# Editing a minibinder against a Mycoplasmatota dUTPase

The target is a dUTPase from Mycoplasmatota, or possibly one domain of it. Its binding site spans helices and adjoining loops, mixing hydrophobic patches with polar and charged side chains.

Target sequence: MNLKKIFEMQRELDKAIINRNDVDASNSKITQAEFDEMKLLATLVETAEFANEVQSFKYWKANKTVNREKALEEFADILHFIGSFAYKYNVEPDIEPLILSNNVNRQICLLFSTISSAINNLNKYVIAQMLAIALGVAKLLNYSEDEIIHWYYVKNKKNYERIKERY

Starting binder: SELRDDVIQLFEDYVASDGRDLGILKAIGYALSLAFKDGVDMAALADRLREIVPDSQPELVSIVDSLTTPDAKEAILEFMRSIASR

Predicted structure:
Amino acid sequence: MNLKKIFEMQRELDKAIINRNDVDASNSKITQAEFDEMKLLATLVETAEFANEVQSFKYWKANKTVNREKALEEFADILHFIGSFAYKYNVEPDIEPLILSNNVNRQICLLFSTISSAINNLNKYVIAQMLAIALGVAKLLNYSEDEIIHWYYVKNKKNYERIKERY
Amino acid sequence: SELRDDVIQLFEDYVASDGRDLGILKAIGYALSLAFKDGVDMAALADRLREIVPDSQPELVSIVDSLTTPDAKEAILEFMRSIASR
Repeated sequence: MNLKKIFEMQRELDKAIINRNDVDASNSKITQAEFDEMKLLATLVETAEFANEVQSFKYWKANKTVNREKALEEFADILHFIGSFAYKYNVEPDIEPLILSNNVNRQICLLFSTISSAINNLNKYVIAQMLAIALGVAKLLNYSEDEIIHWYYVKNKKNYERIKERY
Repeated sequence: SELRDDVIQLFEDYVASDGRDLGILKAIGYALSLAFKDGVDMAALADRLREIVPDSQPELVSIVDSLTTPDAKEAILEFMRSIASR
């Protein structure tokens, strides 16, 4: 899948966030390493929220009806944080889905493991691997490229609204 | 190529971590898969990597030796699977 448009849209959103935060002196005190760790943690949180909408791990539930649109919206949140790393580290935007397991629960667990493993060394290849594994999850769930791009756009627009609200 | 040099650097960084940085190890697996796909000279790469990888890292020795075999693509994928769950 070519992620060039997603990386470009994320770069523009990040500029809007940075420009707002440049007025707040508190952000000048955070090291780049501390900021990257905060974004890695946010990526893990969004991955967990996505897994909650997929519901495939919830062995205790009789009815696991999935709201596909909400699941795609949470998937877009993962792409926002990884996309922020991707443009900064010059990740090649043409990324093939990487399916390491045909079990969606295991594939999502491997996404968690790949994200958390980057805490001590964030580089363009581990970031590209996160994207490849995430697209592998999307392929297992039969998400089209058009659906992924559409829901990224919807969520990107909501993130601009949150900047205006300062909340 | 930049990709070949980046693979070499990742191996050097992993060895410098005493084989303990799992994030670098996972990046190695993925970077090898890209190098194979993009048609990097795997024989020349393997020769260079043999100079870097110590005998105390038998997993890396094994994957490096596999890069010049007919099964290189499958070996790289199996390497990625074996380390993905760590």

Every structure and outcome here is computed rather than measured. The binder has 86 residues, and all target residues mentioned have higher numbers. Each variant is made from, and compared with, the best design so far, called the working design.

## A27V, K37Y, R81L

Problem: Binder Ala27 grazes target Tyr125 and its neighbours, Lys37 forms a salt bridge with Glu96, and Arg81 brushes Leu100. Do more hydrophobic residues help?

Solution: Predicted affinity decreases sharply, and no reliable complex emerges. Crowding at position 27 or losing the salt bridge could be responsible.

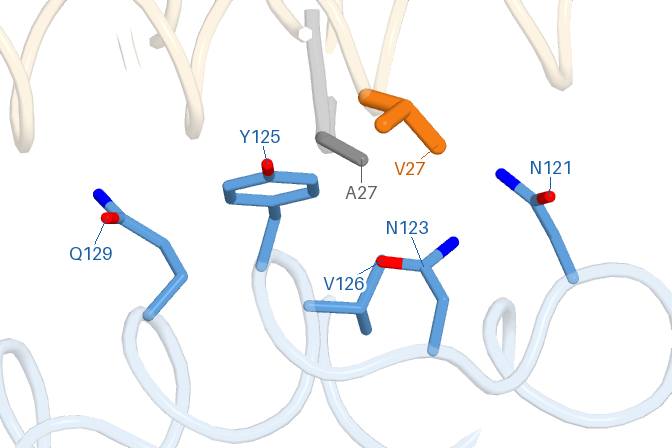
A27V near target Tyr125 and Val126, with the old side chain gray, the new one orange and target residues blue. The close-ups each come from a single predicted structure, whose polar contacts are dashed; a bond that most other predictions lack is treated as absent in the text.

## A31Y, M80G, R81M

Problem: Binder Ala31 rests against target Tyr125, Met80 against Leu98, and Arg81 near Leu100. What happens when their bulk is redistributed?

Solution: The predicted loss is large, with no convincing placement. Tyrosine may not fit at position 31, while glycine removes Met80's packing and can destabilize a helix.

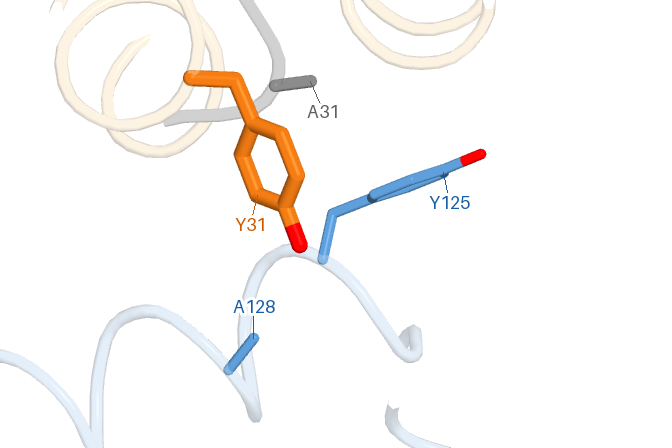
A31Y beside target Tyr125 and Ala128.

## E2D, L10M, A84V

Problem: Binder Glu2 pairs with target Lys124, Leu10 meets Tyr125, and Ala84 contacts Leu110 and Ser113. How do conservative edits fare?

Solution: The modelled interaction gets weaker. Val84 adds contact with Leu100, but Asp2, perhaps too short, loses the salt bridge. Arg86's backbone hydrogen bond to Ser113 also disappears.

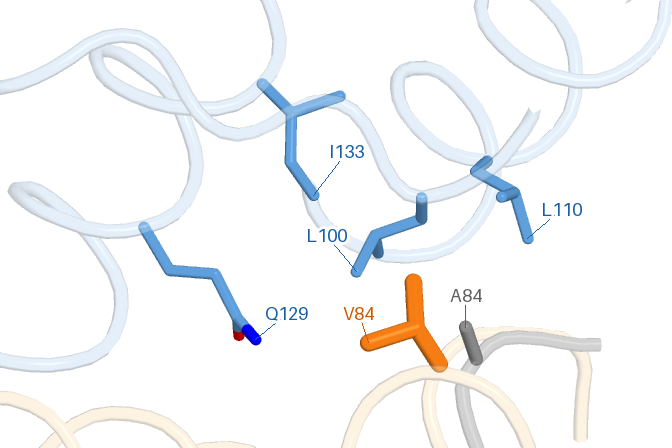
A84V near target Leu100 and Leu110.

## G23S, I24H, K37H

Problem: Binder Gly23 shares a backbone hydrogen bond with target Ser117, Ile24 touches Asn121, and Lys37 pairs with Glu96. Do serine and histidines suit these polar partners?

Solution: Predicted affinity decreases. Ser23 and His24 both hydrogen-bond to Asn121, but apparently cannot offset the lost Ser117 bond and Glu96 salt bridge.

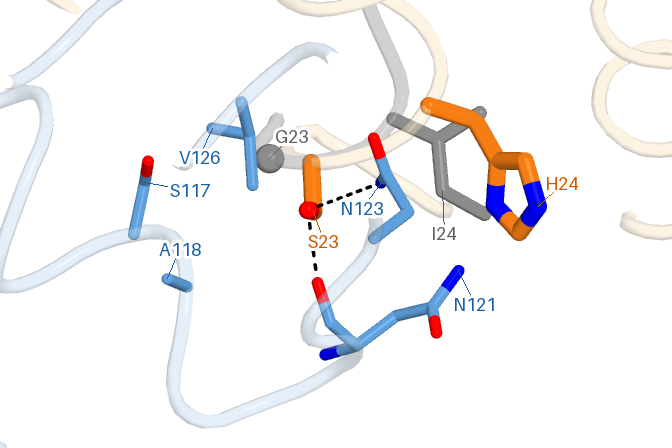
G23S and I24H near target Ser117 and Asn121.

## E2Y, R81F, R86T

Problem: Binder Glu2 pairs with target Lys124, Arg81 skims Leu100, and Arg86's backbone bonds to Ser113. Can uncharged residues do better?

Solution: A large predicted loss follows. Tyr2 hydrogen-bonds to Glu92 and Phe81 meets Leu100, but the salt bridge, the backbone bonds to Ser113 and Met80's packing vanish, suggesting that helix 5 sits less snugly.

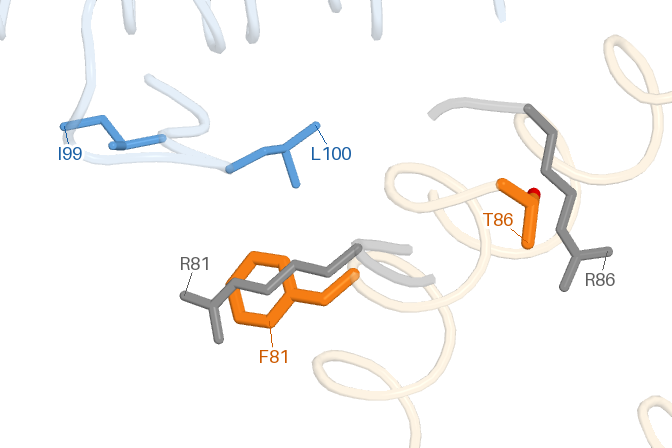
R81F and R86T, with target Ile99 and Leu100.

## L10Y, I24T, Y30M

Problem: Binder Leu10 touches target Tyr125, Ile24 touches Asn121, and Tyr30 spans Leu98, Ala128, Gln129 and Ala132. Does it matter where the aromatic ring sits?

Solution: The modelled interaction gets much weaker. Tyr10 reaches Asn123 and Thr24 hydrogen-bonds to Asn121, but Met30 misses Leu98 and Ala132, and Met80 leaves Leu98. Methionine may cover this patch less well than a broad ring.

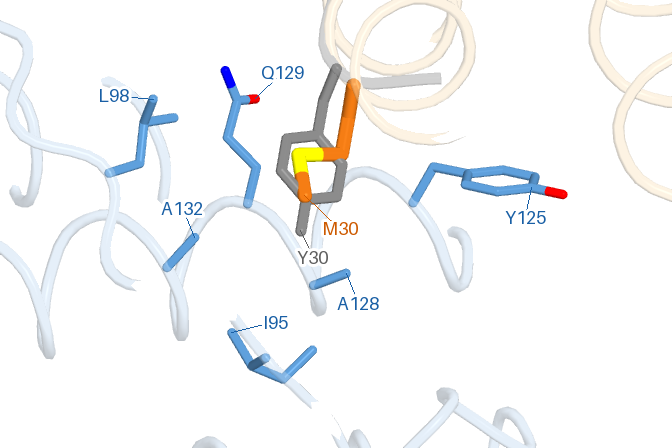
Y30M facing target Leu98, Ala128, Gln129 and Ala132.

## G23A, S85P

Problem: Binder Gly23, early in helix 2, bonds to target Ser117's backbone, while Ser85 in the tail grazes Arg106 and Leu110. What do stiffer residues do?

Solution: Predicted affinity increases, and this variant becomes the working design. Ala23 packs against Asn121 and Pro85 against Leu110, while Asp21 hydrogen-bonds to Asn121 and Tyr30 reaches Tyr125. Added packing and reduced flexibility may help, though neither edit is tested alone.

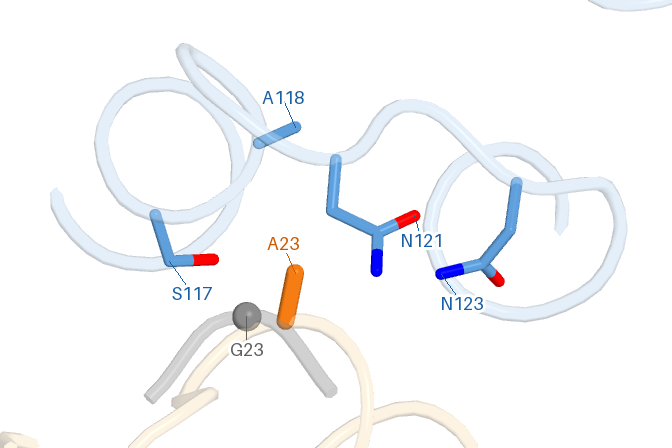
G23A near target Ser117, Ala118 and Asn121.

## Y30S, A31V

Problem: Binder Tyr30 covers the patch around target Ala128, and Ala31 abuts Tyr125. Can one shrink while the other grows?

Solution: Predicted affinity falls steeply, leaving no dependable binding arrangement. Serine probably leaves the patch bare, and branched valine may crowd Tyr125.

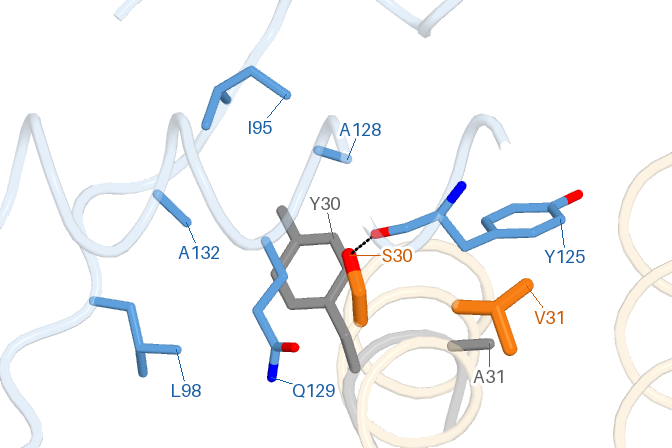
Y30S and A31V near target Tyr125 and Ala128.

## D6F, Y30S, A31I

Problem: Binder Asp6 pairs with target Lys124 and hydrogen-bonds to Tyr125, which Tyr30 and Ala31 also touch. Can hydrophobic bulk nearby replace Tyr30's ring?

Solution: The result is a large predicted loss, with the binder's position uncertain. The added bulk probably replaces neither the ring's packing nor Asp6's polar bonds.

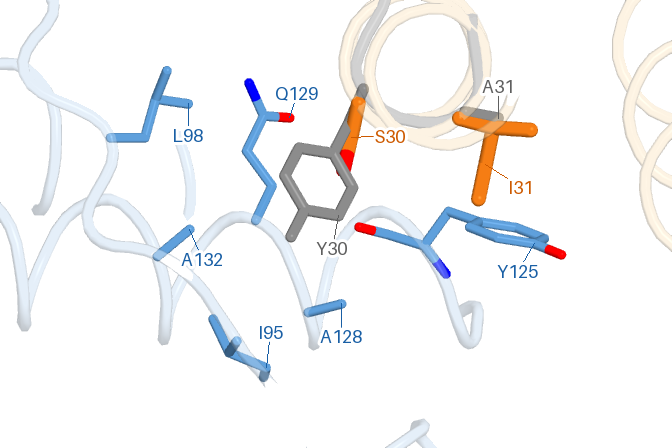
Y30S and A31I laid onto the earlier design's pose, near target Tyr125 and Ala128.

## D6E, I28L

Problem: Binder Asp6 engages target Lys124 and Tyr125, while Ile28 has no lasting target contact. What if shape changes but charge does not?

Solution: The modelled interaction weakens. Glu6 keeps the same interactions and Leu28 adds none, so the contacts do not explain the loss.

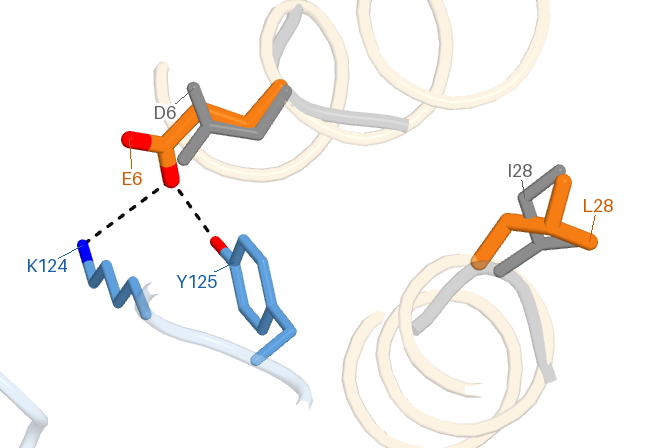
D6E and I28L, with target Lys124 and Tyr125.

## A27S, K37L

Problem: Binder Ala27 now presses against target Tyr125, and Lys37 pairs with Glu96. How does making the first polar and the second hydrophobic turn out?

Solution: Predicted affinity decreases greatly, and no trustworthy complex forms. Burying serine's hydroxyl may be costly, and leucine cannot form a salt bridge.

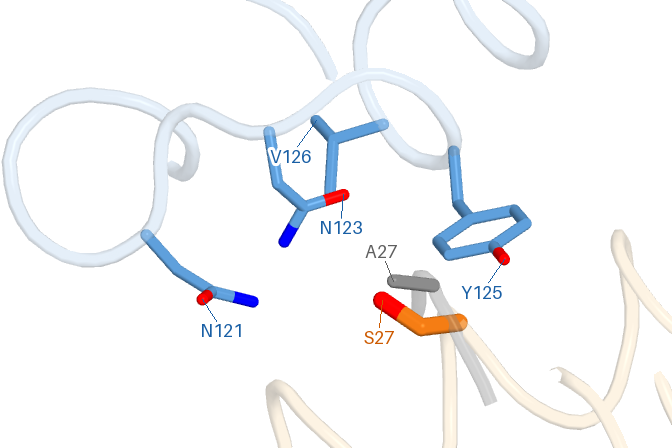
A27S beside target Asn123, Tyr125 and Val126.

## A27K, R81H

Problem: Binder Ala27 touches target Tyr125, while Arg81 now lies against Leu100 and hydrogen-bonds to its backbone. Do lysine and histidine fit?

Solution: The predicted loss is severe, with no clear docking geometry. Lysine probably forces bulk and charge into a tight space, and histidine lacks arginine's reach.

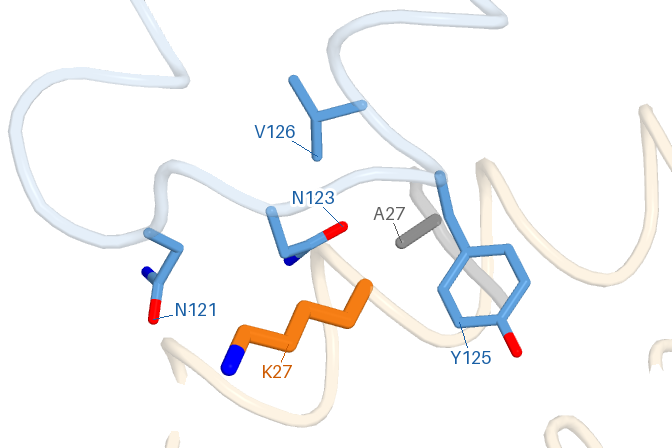
A27K beside target Asn123, Tyr125 and Val126.

## I24E, A27K, Y30I

Problem: Binder Ile24 brushes target Asn121 and Asn123, while Ala27 and Tyr30 meet Tyr125. Does helix 2 benefit from two charges and a branched side chain?

Solution: The modelled interaction becomes far weaker, without a credible bound structure. Crowding by Lys27 and removal of the ring are both plausible causes.

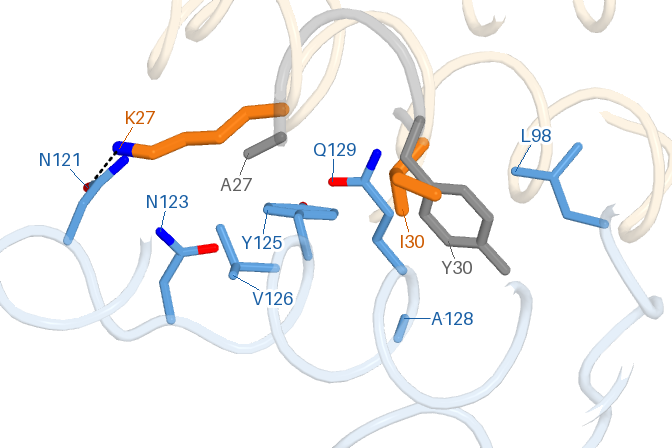
Y30I and A27K near target Leu98, Tyr125 and Gln129.

## A27G, D38R, P85G

Problem: Binder Ala27 contacts target Tyr125, Pro85 contacts Leu110, and Asp38 has no regular partner. What do two glycines and a charge reversal bring?

Solution: They bring a predicted gain, and all three edits join the working design. Both glycines touch the target only lightly, Arg38 grazes Glu92 and Asp94, and Ala23's backbone gains a hydrogen bond to Asn123, although Tyr30 loses its packing with Leu98 and Lys37 with Glu96. Gly27 may let helix 2 settle closer, and arginine may suit the acidic loop, but their contributions cannot be separated.

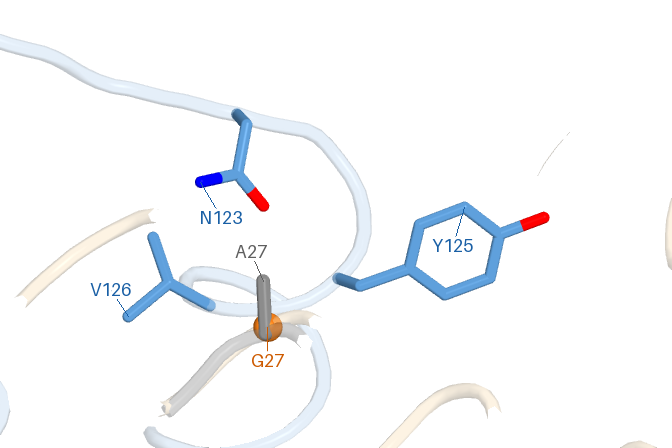
A27G beside target Asn123, Tyr125 and Val126.

## D71E, G85P

Problem: Binder Asp71 lies in a loop off the interface, and Gly85 skims target Arg106, Leu110 and Ser113. Is proline worth restoring?

Solution: Predicted affinity decreases. Pro85 regains packing against Leu110 and Glu71 finds no partner, so the contacts leave this unexplained. Proline was part of an earlier gain, so its effect may depend on context.

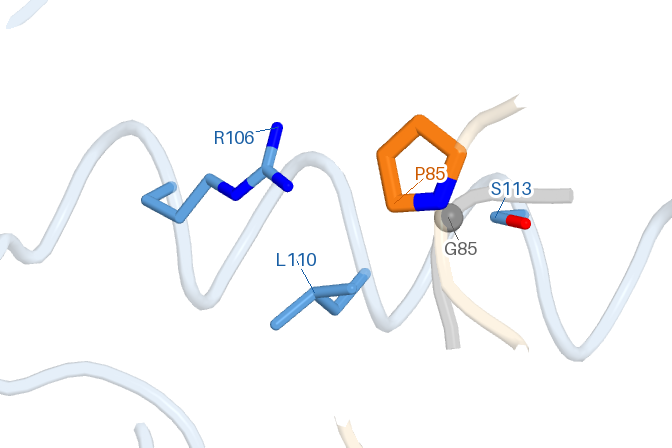
G85P near target Arg106, Leu110 and Ser113.

## Y30E, A31D, R86P

Problem: Binder Tyr30 and Ala31 lean on target Tyr125, and Arg86's backbone bonds to Ser113. How do two acids and a terminal proline perform?

Solution: The predicted loss is large, and the complex is poorly defined. Burying carboxylates against a largely nonpolar surface is probably costly.

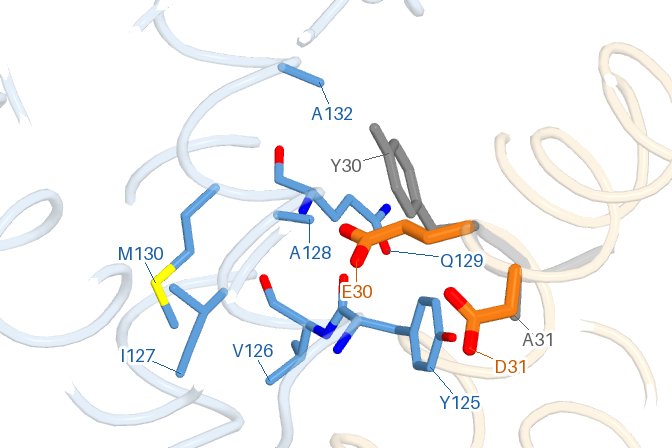
Y30E and A31D laid onto the earlier design's pose, near target Tyr125, Ala128 and Ala132.

## L3F, D6T, A84L

Problem: Binder Leu3 and Asp6 hold target Tyr125, while Ala84 meets Leu110 and Ser113. Does extra hydrophobic character pay off?

Solution: The modelled interaction weakens greatly. Leu84 keeps alanine's contacts and Arg38 gains a salt bridge with Asp94, but Phe3 and Thr6 release Tyr125, and Glu2 loses Lys124. A loosened helix 1 is a likely cause.

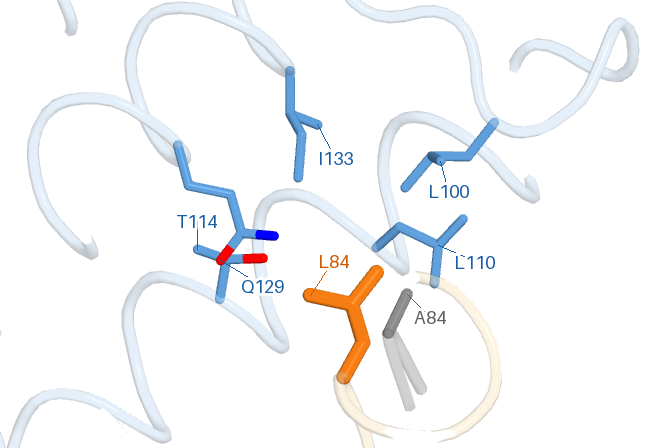
A84L near target Leu100, Leu110 and Thr114.

## V7I, Q57E, S82R

Problem: Binder Val7, Gln57 and Ser82 make no persistent target contact. Do edits here matter?

Solution: Predicted affinity is essentially unchanged, so the working design stays. Leu10 picks up contact with target Asn123, but the new side chains remain off the interface, which may explain the indifference.

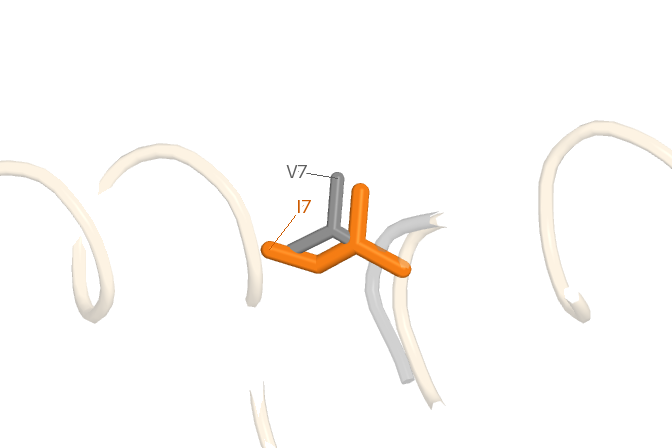
V7I, with no target residue close enough to draw.

## What this target wants

The best design carries G23A, A27G, D38R and S85G relative to the start. Its predicted affinity is higher, and its interface is modelled with confidence.

Final binder: SELRDDVIQLFEDYVASDGRDLAILKGIGYALSLAFKRGVDMAALADRLREIVPDSQPELVSIVDSLTTPDAKEAILEFMRSIAGR

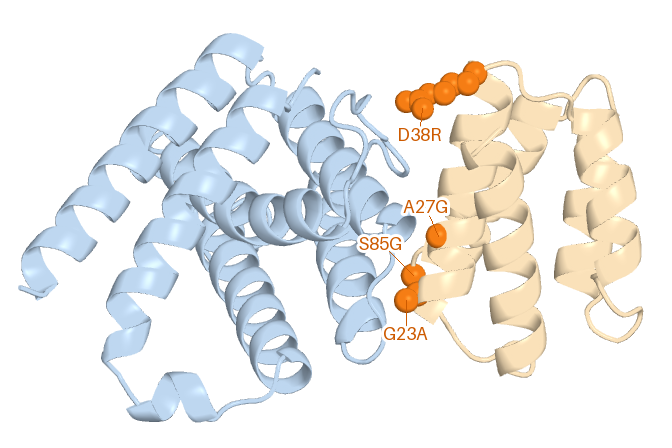
The final complex, with the target pale blue, the binder pale orange and side chains that differ from the start as orange spheres.

Because edits came in groups, preferences at single positions are inferences. The predictions favor surrounding target Tyr125 with hydrophobic Leu3 and Leu10, hydrogen-bonding Asp6, small Ala31 and aromatic Tyr30, which also covers Ala128, Gln129 and Ala132. Binder position 27 does best as glycine or alanine, while Ala23 and Asp21 suit the loop around target Asn121.

At the edges, the predictions favor complementary charges: Glu2 for target Lys124, and basic residues at 37 and 38 near the acidic loop. Lys26 hydrogen-bonds to target Ser113. On helix 5, Met80, Arg81 and Ala84 cover target Leu98, Leu100 and Leu110, and the backbones of Ala84 and Arg86 also bond to Ser113.

The predictions disfavor replacing Tyr30 with a nonaromatic residue, adding bulk or charge at 27 or 31, and trading established salt bridges and hydrogen bonds for hydrophobic bulk.